Substitutions in a nanobody designed against a Bacillaceae acyl carrier protein

The starting design, a 119-residue nanobody (VHH), sat mainly against a helix near the C-terminus of its target, an acyl carrier protein from Bacillaceae.

Starting design: EVQLQESGGGLVQAGGSLRLSCAASGRTRGIFKMGWFRQAPGKEREFVAEILWLSGITYYADSVKGRFTISRDNAKNTVYLQMNSLKPEDTAVYYCAANRGFDEDSYYWGQGTQVTVSS

Target: MEINNECFIKILKQFVKQDIEDNWETNLGDLGIDSMASIEVLLEIEENYNISFPDELLTADTFSSAKSLWESLELLLVNEGSENEGIV

The two are predicted to dock like this:
């Protein structure tokens, strides 16, 4: 599992012609990612990072920008073991 | 709960430097990001800097880019803010902030540390 965003950027470059790092906060729809591309990006991320996005993260806000999507991914990677942390 | 303890604030002359530290304790597993906000009297709390815990990716407010550097020590659950070329406009209470994963959508906050930059 990678701890940097290199793989993530390579995935997005399959769908976006503009430089991802220069457009980190740019709306992904404005960069040409439609609903179909969003699903494909999601599937690529899940396969390459060996994770599954829970329904709570499958939102328009999550897919609004590369920044939002990466932060959601990092959130999952950080919390992989902590979802079992008891509240009680 | 996450408990945040700031240190390093104080009085400094314009052009000077300070280094803030914030140590996290308690339920620190799952900390997703940590950062710093500041609040001057009569103003809203504003973002200063933030670091994603796992990747180390950093973000800065435009007003501090090039002067402030955020960093972290994962082993100590501690984030640092190196503040250089300080200006009177940087005078504020600086709050450490942490966001802990899925269970929490909002920041945990420290009590704040006063930074005063004299001309």
């Amino acid at each position: 599992m990678e701890i940097n965003n290199e793989c993530f950027i390579k995935i997005l470059k399959q769908f976006v012609k503009q430089d991802i790092e220069d457009n980190w906060e740019t709306n992904l729809g404005d960069l040409g990612i439609d609903s179909m591309a969003s699903i494909e990006v999601l599937l690529e991320i899940e396969e390459n990072y060996n994770i599954s996005f829970p329904d709570e993260l499958l939102t328009a806000d999550t897919f609004s920008s590369a920044k939002s999507l990466w932060e959601s991914l990092e959130l999952l990677l950080v919390n992989e073991g902590s979802e079992n942390e008891g509240i009680v | 709960e996450v408990q945040l303890q700031e240190s390093g604030g104080g009085l400094v002359q314009a052009g000077g430097s300070l280094r803030l530290s914030c140590a996290a304790s308690g339920r620190t597993r799952g900390i997703f990001k940590m950062g710093w906000f500041r609040q001057a009297p009569g103003k809203e709390r504003e973002f200063v800097a933030e670091i994603l815990w796992l990747s180390g990716i950093t973000y800065y407010a435009d007003s501090v880019k090039g002067r402030f550097t955020i960093s972290r020590d994962n082993a100590k659950n501690t984030v640092y803010l190196q503040m250089n070329s300080l200006k009177p406009e940087d005078t504020a209470v600086y709050y450490c902030a942490a966001n802990r994963g899925f269970d929490e959508d909002s920041y945990y906050w420290g009590q704040g540390t006063q930074v005063t930059v004299s001309s």

All structures and outcomes were computed, not measured. Numbering is sequential along each chain rather than by an antibody scheme.

In CDR1, Phe32 rested on target Glu71, Glu74 and Leu75, and Lys33 formed a salt bridge with Glu71. In CDR2, Leu52 and Leu54 lay along the helix, while the backbone of residues 53–55 and the Ser55 side chain hydrogen-bonded to target Glu74. Binder Ile57 met target Asn5 and Trp70, and binder Tyr59 reached Trp24 and Lys67. In CDR3, Phe102 covered target Pro54, Leu57, Leu75 and Leu76. All substitutions were in the binder, and each design was compared with the template, the best design up to that point.

Design 1. The p.Tyr59Ile variant was predicted to bind far worse and was dropped. In the template, Tyr59 hydrogen-bonded to target Trp24 and lay against Lys67. The variant could not be placed reliably, perhaps because isoleucine lacks both the ring's reach and its hydroxyl.

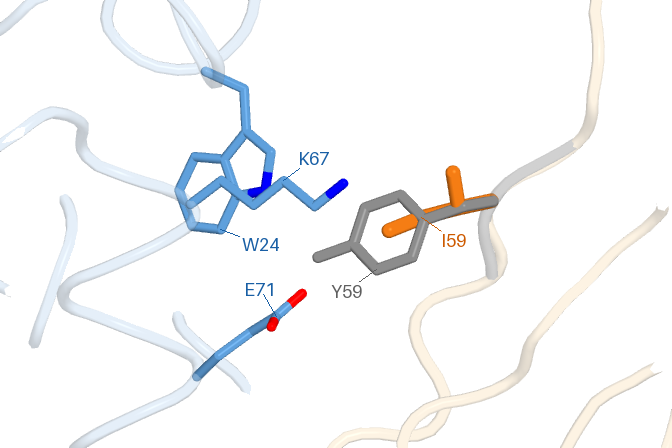
p.Tyr59Ile overlaid on the template pose by target Trp24, Lys67 and Glu71, with the old side chain gray, the new orange and target residues blue. Dashes in these pictures mark polar contacts in a single prediction; the discussion ignores those that don't recur across predictions.

Design 2. When p.Gly30Arg+p.Leu52Arg was modeled, the complex was greatly destabilized. Gly30 had only grazed target Val78, Asn79 and Ser82, whereas Leu52 had rested on Glu71 and Glu74. No dependable pose remained, and either bulky arginine could have been responsible.

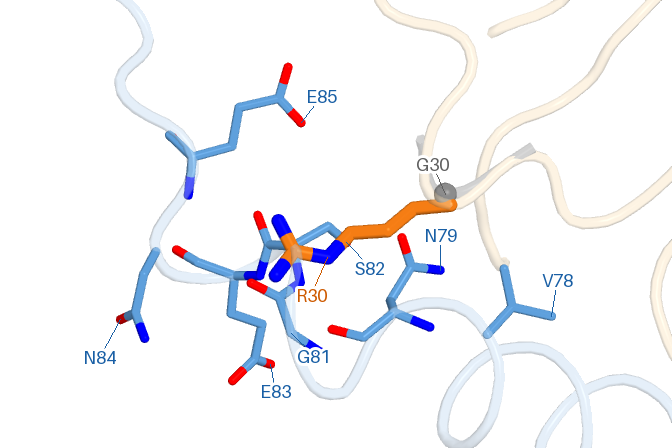
p.Gly30Arg overlaid on the template pose near target Val78, Asn79 and Ser82.

Design 3. Compared with the template, p.Leu54Asn was predicted to reduce affinity sharply, leaving the pose uncertain. Leu54 had nestled among target Ile3, Glu74, Leu77 and Val78. A shorter, polar amide probably suited this largely hydrophobic patch poorly.

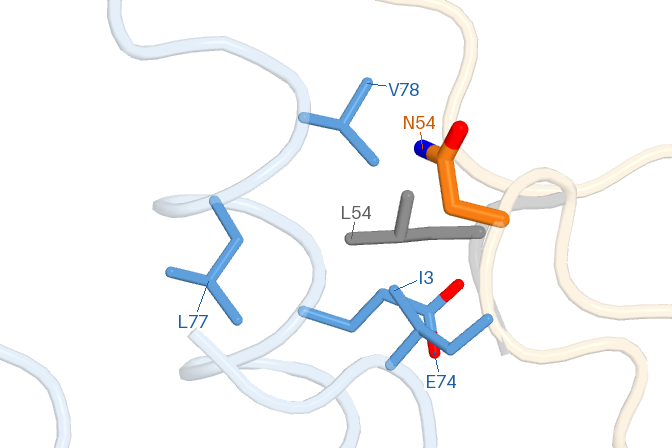
p.Leu54Asn overlaid on the template pose beside target Ile3, Glu74, Leu77 and Val78.

Design 4. The p.Arg27Leu+p.Leu54Tyr pair severely weakened the predicted interaction, and no convincing pose emerged. Arg27 in CDR1 had no persistent target contact. Suspicion therefore fell on Tyr54, whose ring may have been too large for the leucine's site, although it was not tested alone.

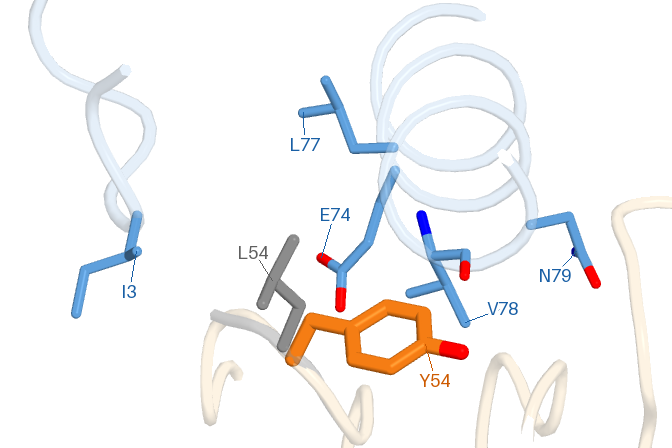
p.Leu54Tyr overlaid on the template pose beside target Ile3, Leu77 and Val78.

Design 5. In the model, p.Asp103Ser left the binder better at binding, and this design became the template. Neither residue at this CDR3 position touched the target consistently. Elsewhere, binder Phe32 exchanged its contact with target Glu74 for one with Val78. Removing a negative charge may have helped against an acidic target, but the contacts did not explain the gain.

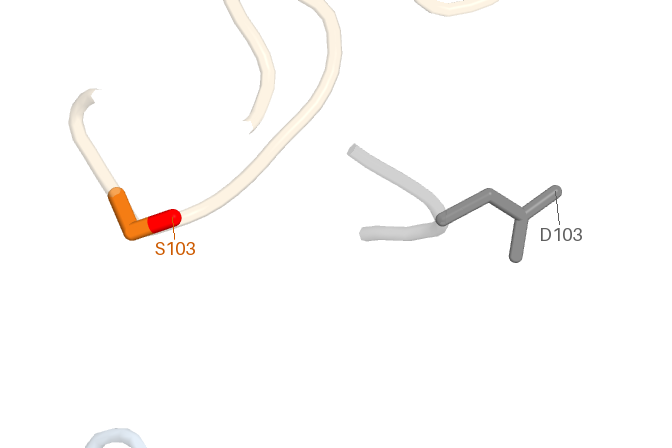
p.Asp103Ser, with the old binder overlaid on the new pose and no target residue close enough to draw.

Design 6. The p.Ile31Val+p.Lys33Ala variant was discarded, with much poorer predicted binding and no reliable pose. Ile31 had merely brushed target Val78, but Lys33 had paired with Glu71. Alanine cannot form that salt bridge, making its loss the likelier cause.

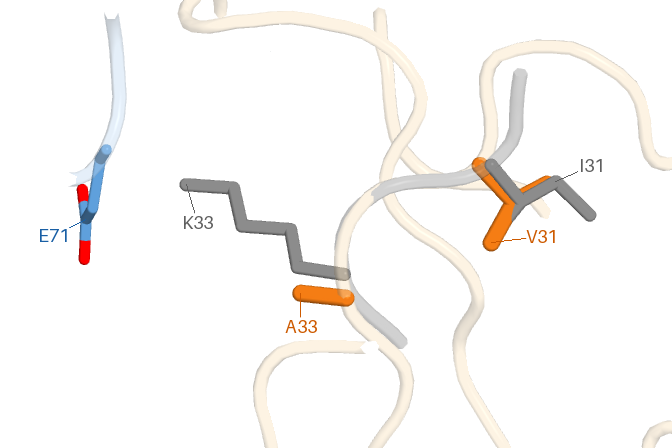
p.Ile31Val+p.Lys33Ala, shown with target Glu71.

Design 7. Modeling p.Arg29Lys+p.Lys33Ala strongly destabilized the complex, which had no well-defined pose. Arg29 in CDR1 had lain against target Ser82, and lysine preserved its charge. This second setback involving Ala33 again pointed to the bridge to target Glu71, without isolating it.

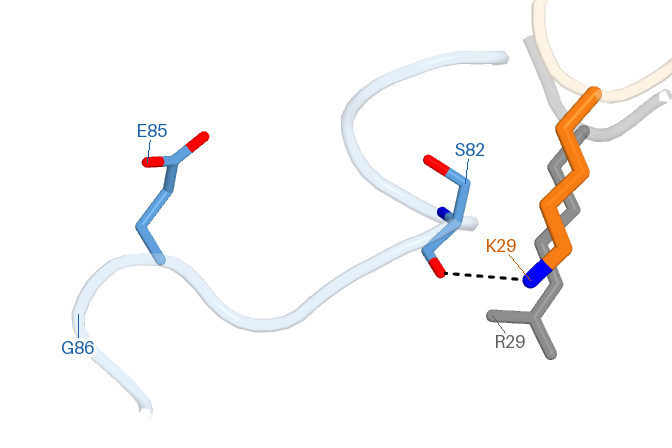
p.Arg29Lys near target Ser82, Glu85 and Gly86.

Design 8. Relative to the template, p.Leu54Gln+p.Gly101Arg was expected to lower affinity greatly. Leu54 in this template also touched target Met1 and shared a backbone hydrogen bond with Ile3, while Gly101 in CDR3 scarcely reached Leu75. Polarity at position 54, bulk at 101, or both may have prevented a credible pose.

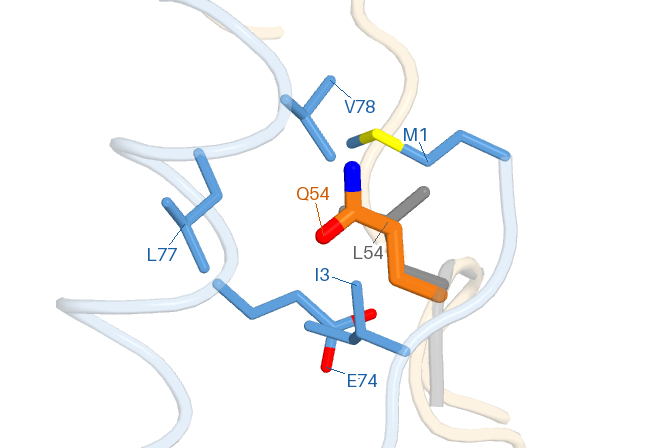
p.Leu54Gln overlaid on the template pose beside target Met1, Ile3, Leu77 and Val78.

Design 9. On its own, p.Leu52Arg drastically weakened the modeled interaction and left the placement unresolved. Although Leu52 lay against target Glu71 and Glu74, a positive charge was no improvement. The site appeared to favor compact nonpolar contact, plausibly with the glutamates' methylene groups.

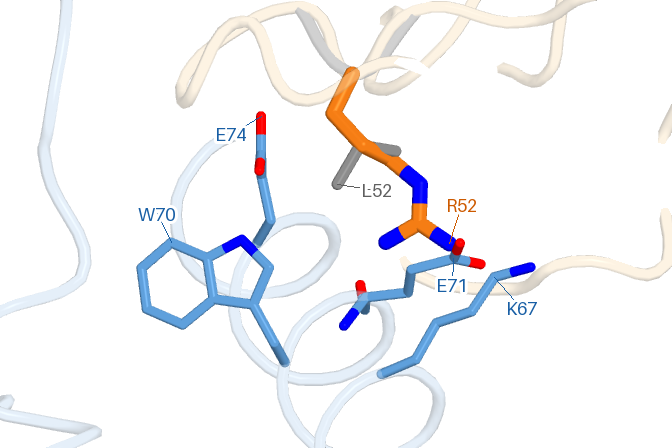
p.Leu52Arg overlaid on the template pose near target Trp70, Glu71 and Glu74.

Design 10. With p.Phe32Thr+p.Leu52Gly, the binder appeared far worse at binding in the model. Phe32 had covered target Glu71, Leu75 and Val78, with Leu52 alongside on Glu71 and Glu74. Shrinking both removed much nonpolar surface, which may explain why no firm pose was found.

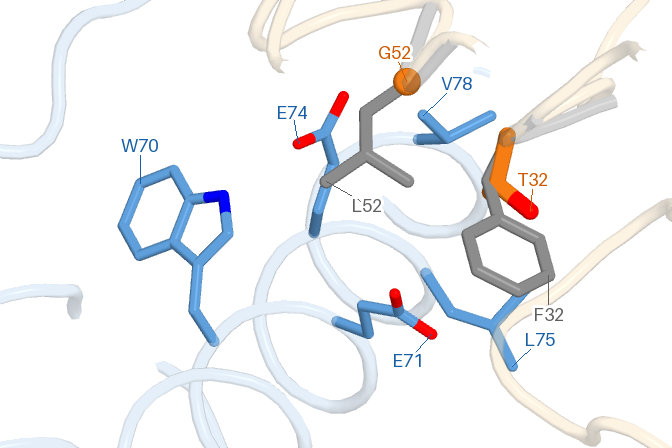
p.Phe32Thr+p.Leu52Gly overlaid on the template pose along target Glu71, Glu74, Leu75 and Val78.

Design 11. The p.Leu54Ile+p.Tyr59Arg variant was predicted to bind much worse and was set aside without a reliable pose. Isoleucine kept the hydrophobicity of Leu54 but moved its branch toward the backbone. Arginine displaced a ring that lay on target Lys67 and hydrogen-bonded to Trp24 and Glu71. Altered shape or repulsion from Lys67 could each have contributed.

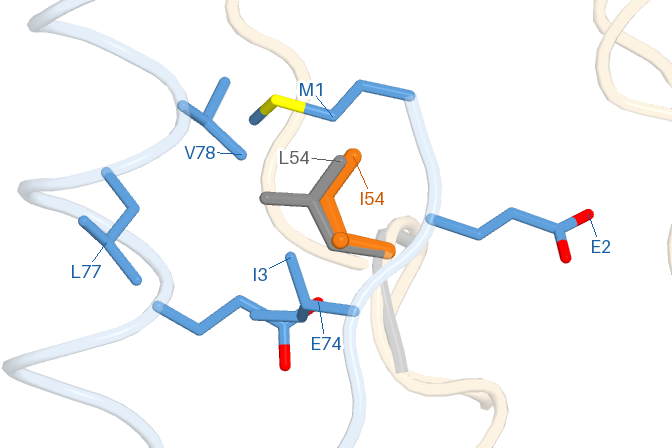
p.Leu54Ile overlaid on the template pose beside target Met1, Ile3, Leu77 and Val78.

Design 12. When p.Phe32Leu+p.Leu54Pro was modeled, the complex lost much of its stability and had no trustworthy pose. Leucine reduced the bulk facing target Leu75 and Val78. Proline lacks a backbone NH, so it probably disrupted the hydrogen bond from binder residue 54 to target Glu74, though the two effects were not separated.

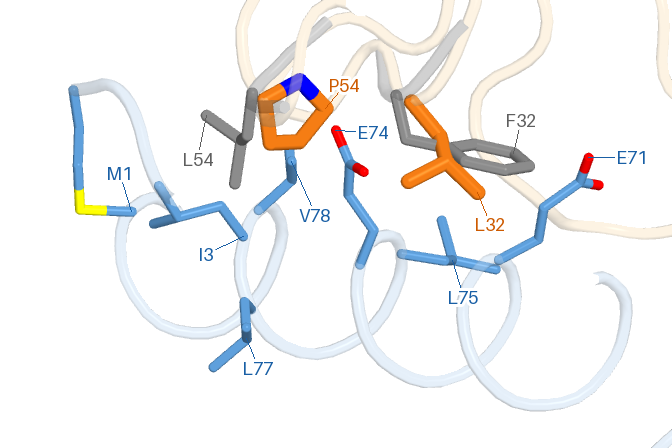
p.Phe32Leu+p.Leu54Pro overlaid on the template pose near target Ile3, Glu74, Leu75 and Val78.

Design 13. Against the template, p.Phe32Ile was predicted to reduce affinity steeply, with the pose left in doubt. Hydrophobicity alone was apparently insufficient where Phe32 had met target Glu71, Leu75 and Val78. Like threonine, isoleucine branches at the β-carbon, which may have fitted badly here.

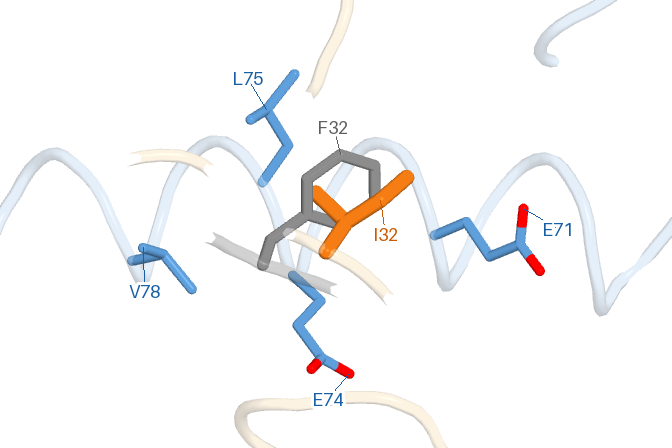
p.Phe32Ile beside target Glu71, Glu74, Leu75 and Val78.

Design 14. The p.Gly30Asn+p.Phe32Trp pair greatly weakened the computed interaction, and the variant could not be positioned with certainty. Gly30 had skimmed target Leu75, Val78 and Asn79, close to where Phe32 sat. Enlarging both residues may have crowded the helix, or the loop may have needed glycine's flexibility.

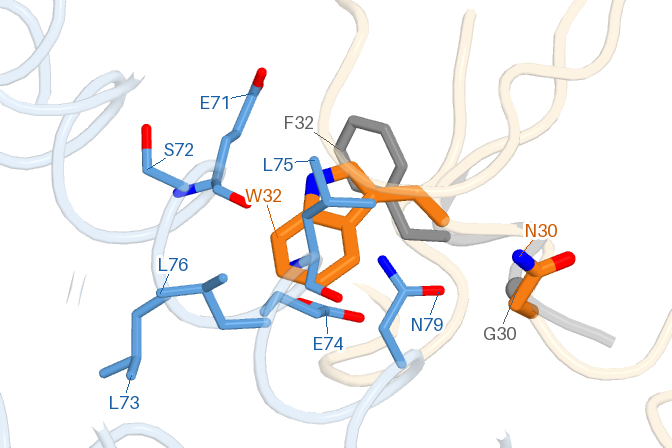
p.Gly30Asn+p.Phe32Trp overlaid on the template pose near target Glu71, Leu75 and Asn79.

Design 15. In the model, p.Phe32Leu+p.Phe102Leu made the binder better at binding, and both substitutions were carried forward. Leu32 kept target Leu75 and gained Glu74, giving up Glu71 and Val78. Leu102 also kept Leu75, trading target Leu57 for Glu71 and Ser72. The two leucines may have fitted around Leu75 more closely than the rings, but neither could be credited individually. Their success made proline the stronger suspect in design 12.

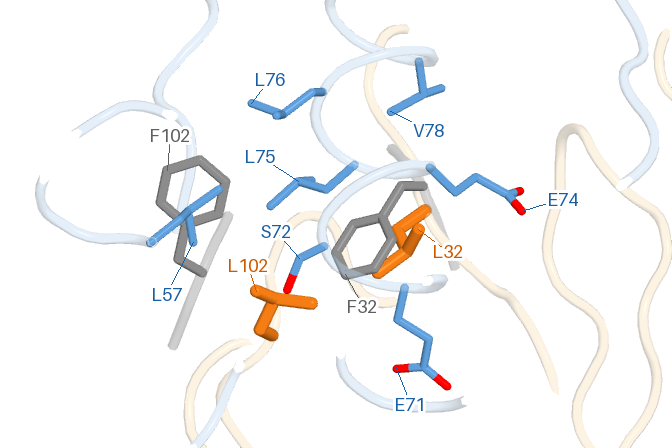
p.Phe32Leu+p.Phe102Leu with target Leu57, Glu71, Ser72, Glu74 and Leu75.

Design 16. The p.Tyr59Phe variant was predicted to bind worse and was not kept. Its ring still lay against target Trp24 and Lys67, but the hydrogen bond to Trp24 disappeared, and binder Glu50 now sat near the like-charged target Glu71. The loss was smaller than with isoleucine, suggesting that ring and hydroxyl both contributed.

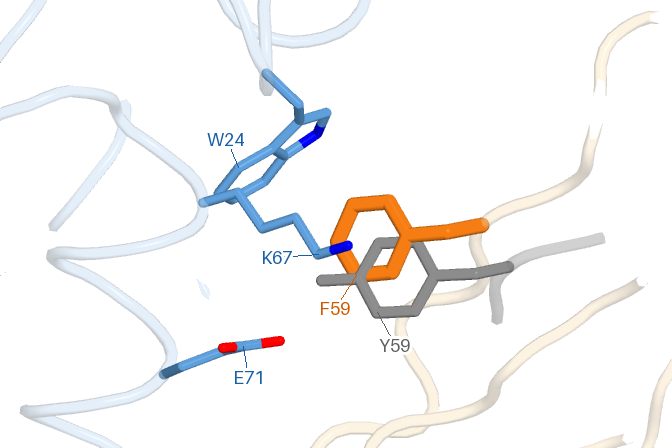
p.Tyr59Phe beside target Trp24, Lys67 and Glu71.

Design 17. When p.Arg29Lys+p.Ile31Val was modeled, the complex was stabilized, and this design became the template. Arg29 had formed a salt bridge with target Glu85, whereas Lys29 hydrogen-bonded to the backbone of Glu80. Val31, like Ile31, only brushed target Val78. These contacts did not clearly account for the gain. Both substitutions had fared badly alongside Ala33, which further implicated the loss of Lys33.

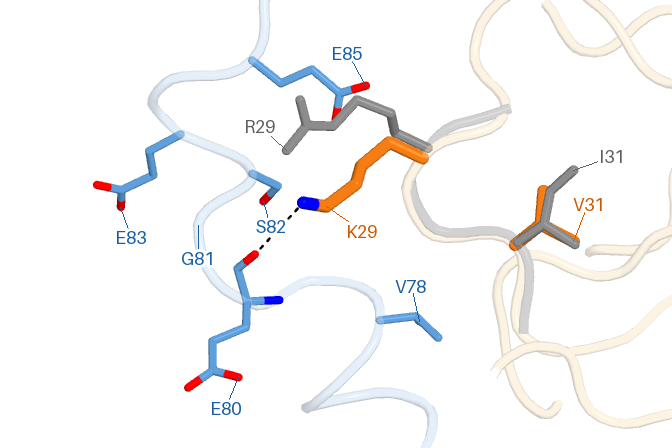
p.Arg29Lys+p.Ile31Val near target Val78, Glu80 and Glu85.

Design 18. Compared with the template, p.Leu52Lys+p.Leu102Asn was predicted to reduce affinity heavily, and no secure pose was obtained. Leu52 had rested on target Glu71 and Glu74, and Leu102 on Glu71, Ser72 and Leu75. Replacing either nonpolar contact with a charged or polar group could have been responsible.

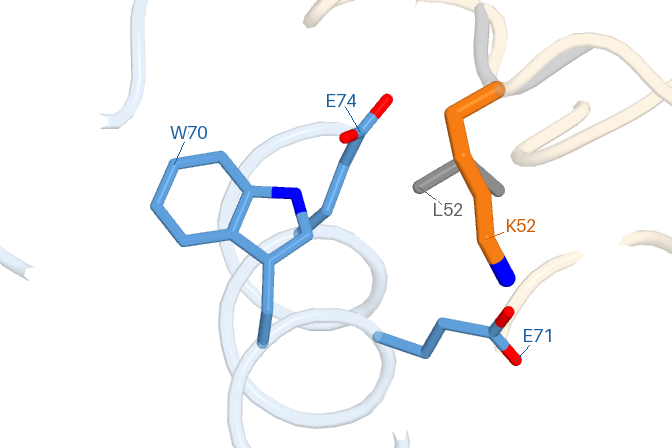
p.Leu52Lys overlaid on the template pose near target Trp70, Glu71 and Glu74.

Design 17 was the best overall, carrying p.Arg29Lys+p.Ile31Val+p.Phe32Leu+p.Phe102Leu+p.Asp103Ser. Its interface was modeled with confidence, and it was predicted to bind far better than the starting design.

Final design: EVQLQESGGGLVQAGGSLRLSCAASGRTKGVLKMGWFRQAPGKEREFVAEILWLSGITYYADSVKGRFTISRDNAKNTVYLQMNSLKPEDTAVYYCAANRGLSEDSYYWGQGTQVTVSS

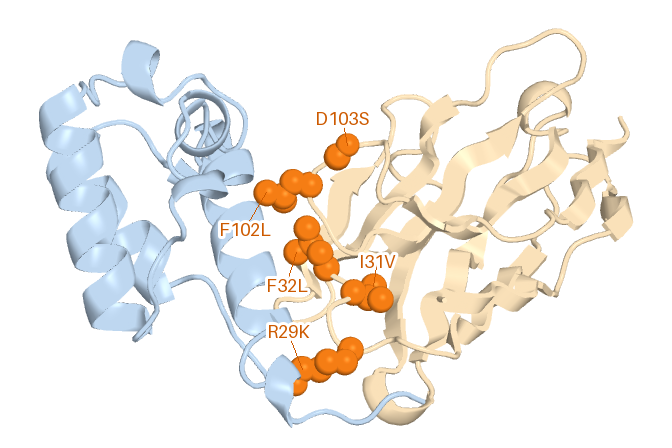
The final complex, with the target pale blue, the binder pale orange and side chains differing from the start as orange spheres.

The predictions favored a binder that covered the target helix from Lys67 to Val78 with closely fitted nonpolar side chains and a few specific polar bonds. Binder Leu52 against target Glu71 and Glu74, and Leu54 against Ile3, Leu77 and Val78, were preferred to every replacement tried, though many were tested only in pairs. Leucines at binder positions 32 and 102 together suited target Leu75. The favored polar contacts were Lys33 to target Glu71, Tyr59 to target Trp24, and the CDR2 backbone and Ser55 to target Glu74, although Ser55 was never varied. At the margins, the models preferred serine to aspartate at binder position 103, and Lys29 with Val31.

The predictions argued against β-branched residues at binder position 32, positive charge at 52, polar, aromatic or proline residues at 54, and loss of Lys33 or the Tyr59 hydroxyl. Enlarging binder Gly30 or Gly101 was also unfavorable, though only in combination with other substitutions.